# Designing a minibinder against a Knr4/Smi1-like protein

The target is a Knr4/Smi1-like domain-containing protein from Streptomycetaceae.

Target sequence: MTYTHDQRPTEATLDFLRSAFPPEWRESALGPEAVAEWERENGVVLPEPYRTFVAEISNGSGLGPAGDGGLQPLGRLPDTWPDLGSRQPGEPFPLEAAWPWEDDEGVDAEDPRIDAAFTKGSVVLGSEDGQSFWLLLTSGPRRGEVWMIADVGAIPVPGDDAWGFEEWVRRWHTGNDWWD

Starting binder sequence: MSYEEERKKLVSKLKAYLYLIIALLEMYGRYEEERGKMSPEEARELRDEIIDNLIVAIKGAIKTAREIRELDEAAQ

Folding the sequences together gives this model.
Amino acid sequence: MTYTHDQRPTEATLDFLRSAFPPEWRESALGPEAVAEWERENGVVLPEPYRTFVAEISNGSGLGPAGDGGLQPLGRLPDTWPDLGSRQPGEPFPLEAAWPWEDDEGVDAEDPRIDAAFTKGSVVLGSEDGQSFWLLLTSGPRRGEVWMIADVGAIPVPGDDAWGFEEWVRRWHTGNDWWD
Amino acid sequence: MSYEEERKKLVSKLKAYLYLIIALLEMYGRYEEERGKMSPEEARELRDEIIDNLIVAIKGAIKTAREIRELDEAAQ
Repeated sequence: MTYTHDQRPTEATLDFLRSAFPPEWRESALGPEAVAEWERENGVVLPEPYRTFVAEISNGSGLGPAGDGGLQPLGRLPDTWPDLGSRQPGEPFPLEAAWPWEDDEGVDAEDPRIDAAFTKGSVVLGSEDGQSFWLLLTSGPRRGEVWMIADVGAIPVPGDDAWGFEEWVRRWHTGNDWWD
Repeated sequence: MSYEEERKKLVSKLKAYLYLIIALLEMYGRYEEERGKMSPEEARELRDEIIDNLIVAIKGAIKTAREIRELDEAAQ
């Protein structure tokens, strides 16, 4: 589904997101001023519809596609997130393709793109299972996509034509028993 | 680490490898669609990169699945 990440979502998209996160599962929305302040502090413009979701619907949730612990509030990290120092969502995410790096003799374990894939150009949406994490890409060539990152590599999901935030929520909300 | 925690870690790792394989297969499909728009040398280099990454991911998945089986057998 093609979607612009720079325009306010349609009312249909917002109605869907409200239905997927009923009021009892919502946290307080941030409001547009707090989102703008966060964006200024981090040098980034959050991709839609995630921007409006956290501004107007919910900032985090115990529910959602992320698995363990649900959706994180904007800028918060799961408890199991590795200690890699400061995050830089305004710097470009370094990858344009799926990249398995663990136990690959052709990959230098010190390759700076590995640490950069964890720390640059994204916000962390949550943890799948304490070991794998969901990223929303905020800067770089694939901004607006949802990726998974783990010790084994970095992965556009569900494949090279990756979901945006709305489709990621929609696929969870409609269920897929066999492969997620 | 307990059996349950170790097994959860291995299952998580296996799932990540399966997602890698899916993404790389889709990249291969896109490569197939677009190779006529690039030089033969560029096409070959991209194809080889995708295949090399697929091999890494498939080997990782097999290794992880064997580790789960070994862990389960040791617990029985």

Every structure and every statement about binding here comes from computation, not experiment.

## Helix 1 along the target's loops

Trial 1 makes the mutation E26Y in the binder's first helix. E26 lies against target G159 and hydrogen-bonds to the backbone of D160. The mutant is predicted to bind more tightly and becomes the parent, the design on which further mutations are made. Y26 gives up the hydrogen bond but stays on G159. Glycine leaves the backbone exposed for a flat ring to cover, and removing a negative charge near target D160 may also help.

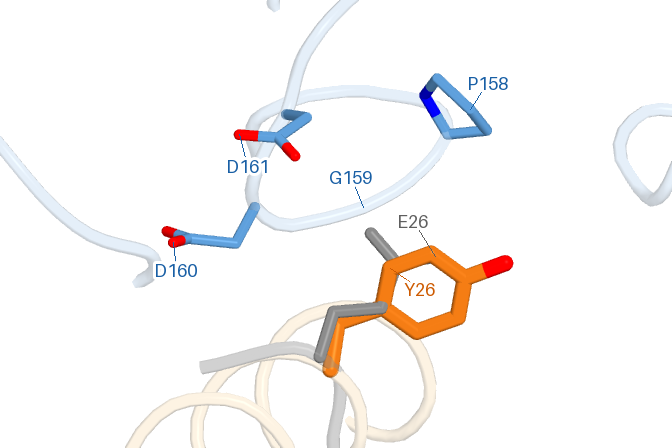
E26Y beside target P158, G159 and D160, with the old side chain in gray, the new one in orange and target residues in blue. Here and below, any dashes link polar atoms that lie close in one sampled model; the text counts only contacts that most of the models share.

Trial 2 tests L24H+Y26R. In the parent, L24 touches target A98 and P100, and Y26 covers G159. Predicted binding is essentially unchanged, so the parent stays. H24 keeps the leucine's contacts and adds a hydrogen bond to the A98 backbone, while R26 moves to P158 and bonds to its backbone. The new bonds may only repay the cost of taking polar groups out of water, or one mutation may offset the other.

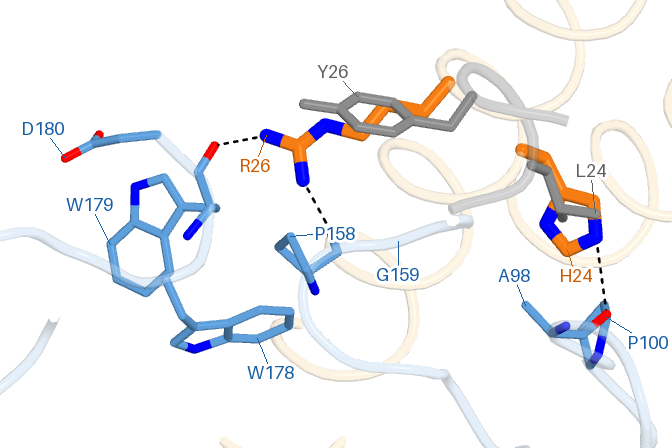
L24H+Y26R with target A98, P100, P158 and G159.

Trial 3 combines Y19F+M27I. Binder Y19 rests on target M148, I155 and W178, while M27 reaches A97 and D160. The result is a predicted loss, and the pair is dropped. F19 retains the hydrophobic contacts and adds W179, but I27 only grazes A98. The shorter reach of isoleucine is a plausible cause, although the missing tyrosine hydroxyl cannot be ruled out.

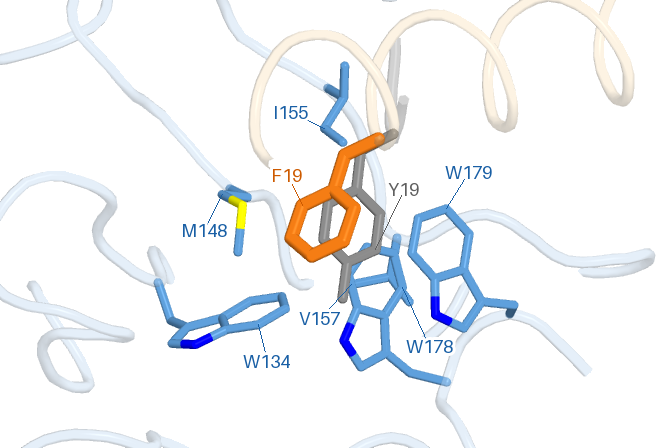
Y19F near target M148, I155, W178 and W179.

## Helix 2 over target P100

Trial 4 introduces V56W in the second helix, where the valine touches target P100 and D104. This design is predicted to bind more tightly and is the new parent. W56 keeps those partners and extends to D103, probably helping because its broad ring covers more of this surface. Binder Y17 now also meets and hydrogen-bonds to D103, while binder K13 loses its salt bridge to target E102.

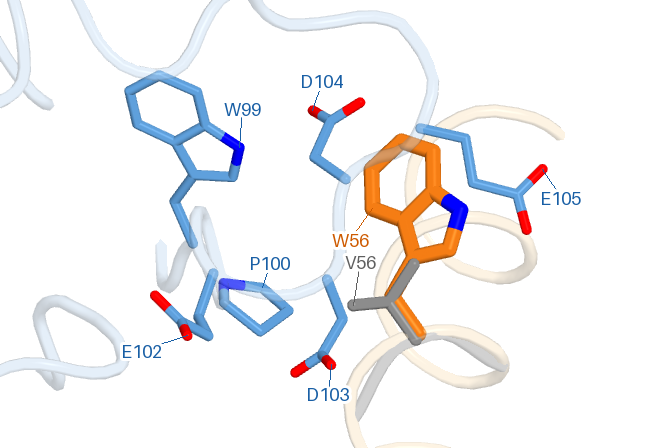
V56W beside target P100, D103 and D104.

Trial 5 makes N53M, one helical turn away, where the asparagine also lies on target P100. A large predicted loss follows, and N53 is retained. M53 still touches P100, but binder A57 loses contact with that proline, and binder Y19 with target W179. The longer side chain may be changing how the whole binder sits.

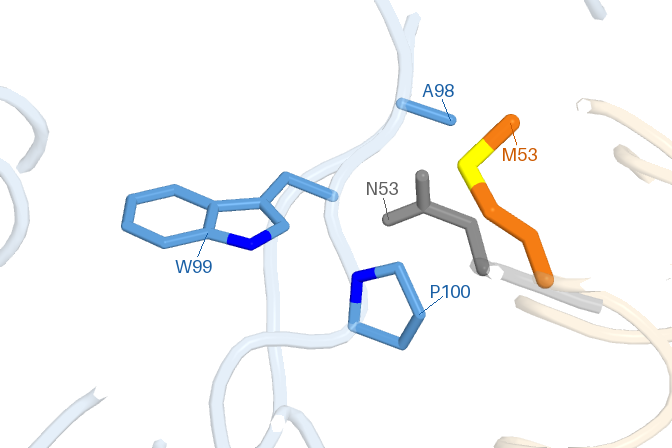
N53M with target A98, W99 and P100.

## The flanks at target A98 and P158

Trial 6 tests M27E+R30E. In the current parent, binder M27 touches target A97, and R30 only brushes D160. The pair gives a predicted gain, and both mutations are carried forward. E27 stays against A97 and adds a hydrogen bond to the A98 backbone, whereas E30 has no lasting contact with the target. The new bond is the likelier explanation, but this trial does not separate the two mutations.

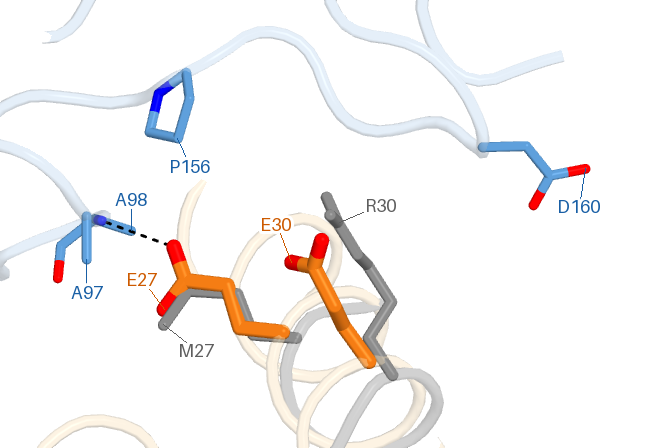
M27E+R30E near target A97, A98 and D160.

Trial 7 makes I22V, shortening a binder side chain that touches target P158 and W179. The prediction hardly moves, and the parent keeps I22. V22 holds on to P158 but no longer reaches W179, suggesting that this particular contact with the tryptophan contributes little.

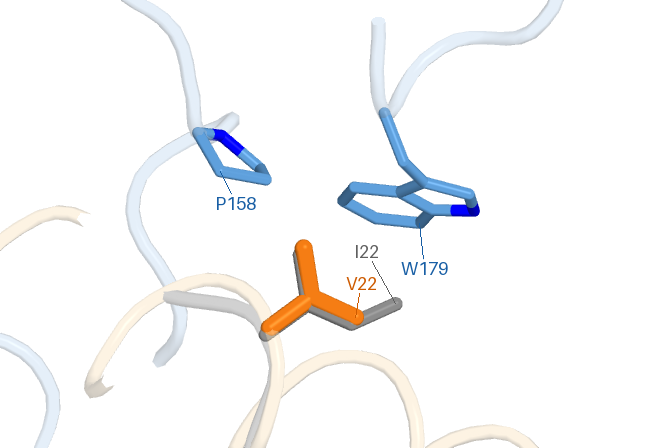
I22V beside target P158 and W179.

## Around the target's A97–P100 loop

Trial 8 tries N53Y, again replacing the asparagine that lies on target P100. The mutant is predicted to bind much more weakly and is set aside. Y53 touches W99 as well as P100, yet binder A57 comes off P100 and binder A23 shifts from target P156 to I155. Methionine and tyrosine both displace A57, which suggests that position 53 has little room for a larger side chain.

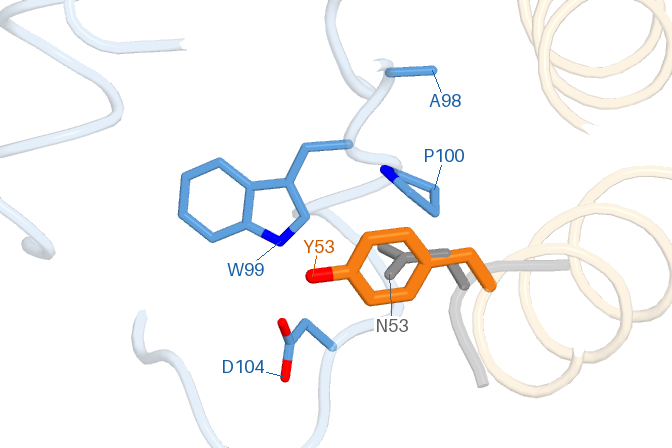
N53Y with target W99 and P100.

Trial 9 makes E27I. The binder's glutamate touches target A97 and hydrogen-bonds to the A98 backbone. The predicted loss is large, so E27 stays. I27 makes only glancing contact with A98 and has no side-chain group that can replace the bond. Binder Y19 also leaves target I155, and A23 leaves P156. Isoleucine appears poorly suited here, which supports the suspicion raised in trial 3.

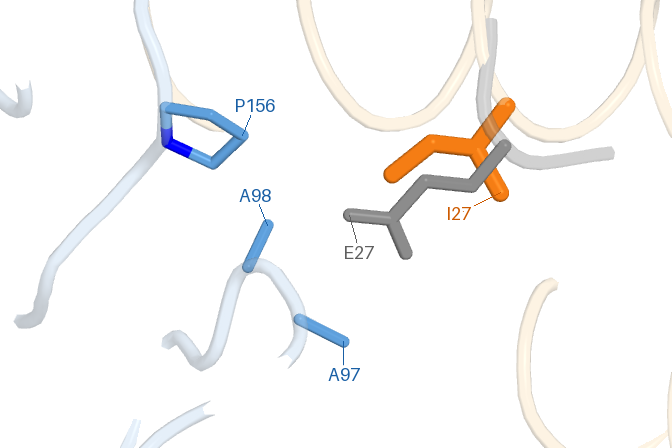
E27I near target A97, A98 and P156.

Trial 10 changes both helices with I22Q+A57L. Binder I22 touches target P158 and W179, and A57 sits against P100. This variant is predicted to bind far more weakly and is discarded. The model cannot place it on the target with confidence, so there are no new contacts to interpret. Crowding by leucine or the loss of a hydrophobic side chain at position 22 could be responsible.

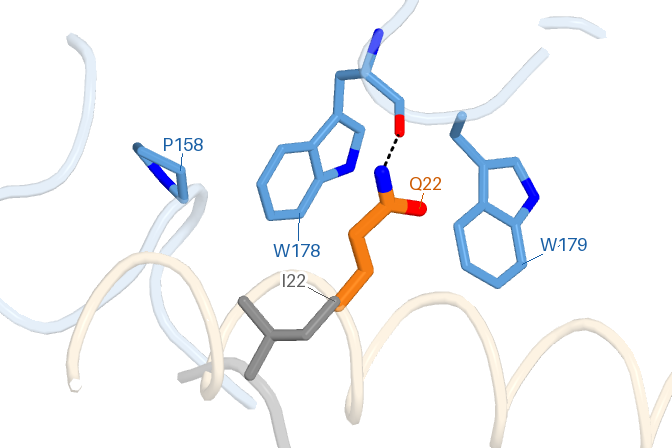
I22Q with target P158, W178 and W179.

## Between target P100 and I155

Trial 11 makes L20Q. This binder leucine spans target P100 in the loop and I155 in a strand. The outcome is a large predicted loss, and L20 is kept. Q20 touches the same residues and even hydrogen-bonds to the A154 backbone, while binder A23 slips from P156 to I155. One added bond probably cannot pay for burying an amide between hydrophobic side chains.

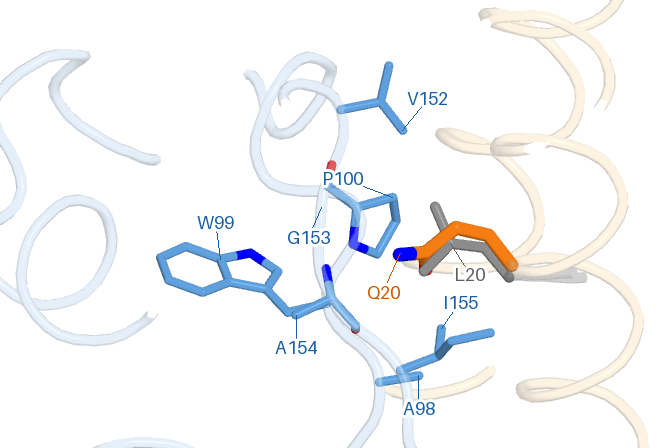
L20Q among target P100, A154 and I155.

Trial 12 pairs L20M+Y26P. In the parent, L20 bridges target P100 and I155, and Y26 covers P158 and G159. The double mutant is predicted to bind much more weakly, leaving the parent in place. M20 adds contacts with V152 and G153, but P26 scarcely meets the target, and binder Y19, I22 and A23 all lose partners. Proline lacks the backbone NH that a helix uses for hydrogen bonding, so distortion of helix 1 is a reasonable explanation. The effect of L20M alone remains unknown.

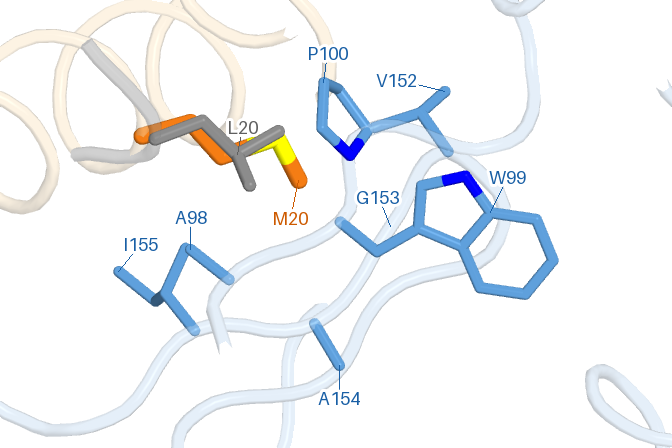
L20M with target P100, V152, G153 and I155.

## Contacts at target A97, P158 and P100

Trial 13 tests E27Y, replacing the glutamate that touches target A97 and bonds to the A98 backbone. It brings a large predicted loss and is not adopted. Y27 still lies on A97, but the hydrogen bond is gone, as is the contact between binder A23 and target P156. Methionine, isoleucine and tyrosine all lack this bond, which points to its importance, although side-chain shape may matter too.

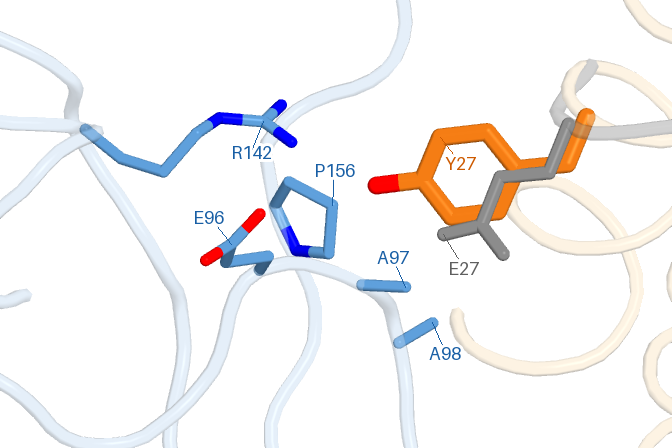
E27Y beside target A97, A98 and P156.

Trial 14 makes I22F at the binder position touching target P158 and W179. Predicted binding stays about level, and I22 is retained. F22 only skims P158 and does not engage W179. Since valine is also tolerated, close packing at this position seems dispensable.

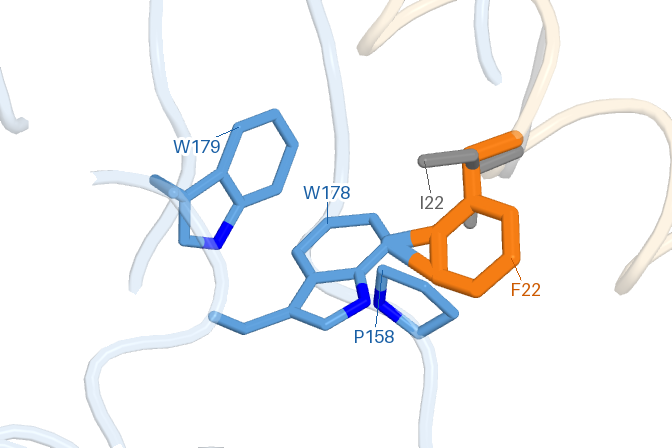
I22F near target P158 and W179.

Trial 15 tests A57L alone, replacing the binder alanine that sits against target P100. The mutant is predicted to bind far more weakly and is rejected. As in trial 10, no reliable bound arrangement emerges. The likely reason is that the helix passes too close to P100 to admit a leucine. A57L is therefore enough to explain the earlier result, and the effect of I22Q is left open.

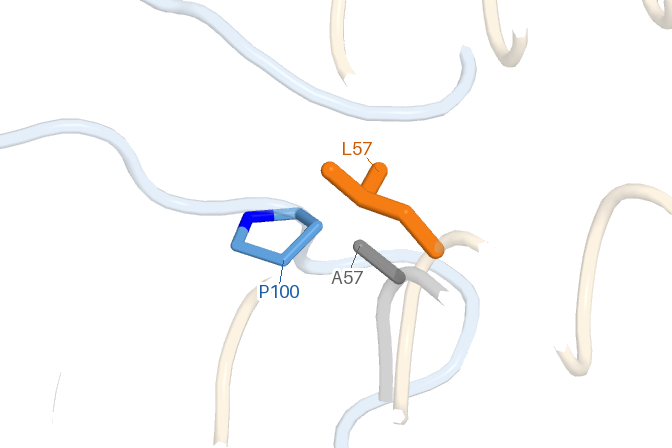
A57L beside target P100.

## The whole interface

The best design is the parent established in trial 6, carrying E26Y+M27E+R30E+V56W. It is predicted to bind much more tightly than the starting binder, and its interface is modelled with confidence.

Final binder sequence: MSYEEERKKLVSKLKAYLYLIIALLYEYGEYEEERGKMSPEEARELRDEIIDNLIWAIKGAIKTAREIRELDEAAQ

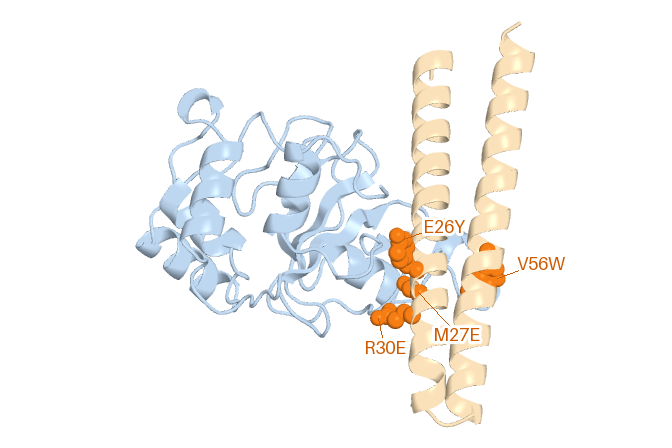
The final complex, with the target in pale blue, the binder in pale orange and the side chains that differ from the start as orange spheres.

## What the target asks of a binder

The predictions favor a close fit around target P100. Binder L20 supplies a hydrophobic bridge from this proline to I155, while compact side chains, N53 and A57, appear to let helix 2 approach closely. Position 56 has room for a large aromatic ring extending toward target D103 and D104.

Along helix 1, the predictions favor glutamate at position 27, bonded to the target's A98 backbone, and tyrosine over glutamate at position 26, lying on P158 and G159. Binder Y19 covers the hydrophobic patch of target M148, I155, W178 and W179. Binder A23 rests on P156, a contact that disappears in several variants with large predicted losses. Binder S12 and Y17 add hydrogen bonds to target D129 and D103, though neither position is varied. Position 22 accepts valine, isoleucine or phenylalanine about equally.

The changes to avoid, according to the predictions, are larger side chains at 53 or 57, glutamine at 20, isoleucine or tyrosine at 27, and probably proline at 26. An extra contact or hydrogen bond seems to help only when it suits the local chemistry and leaves the binder well seated on the target.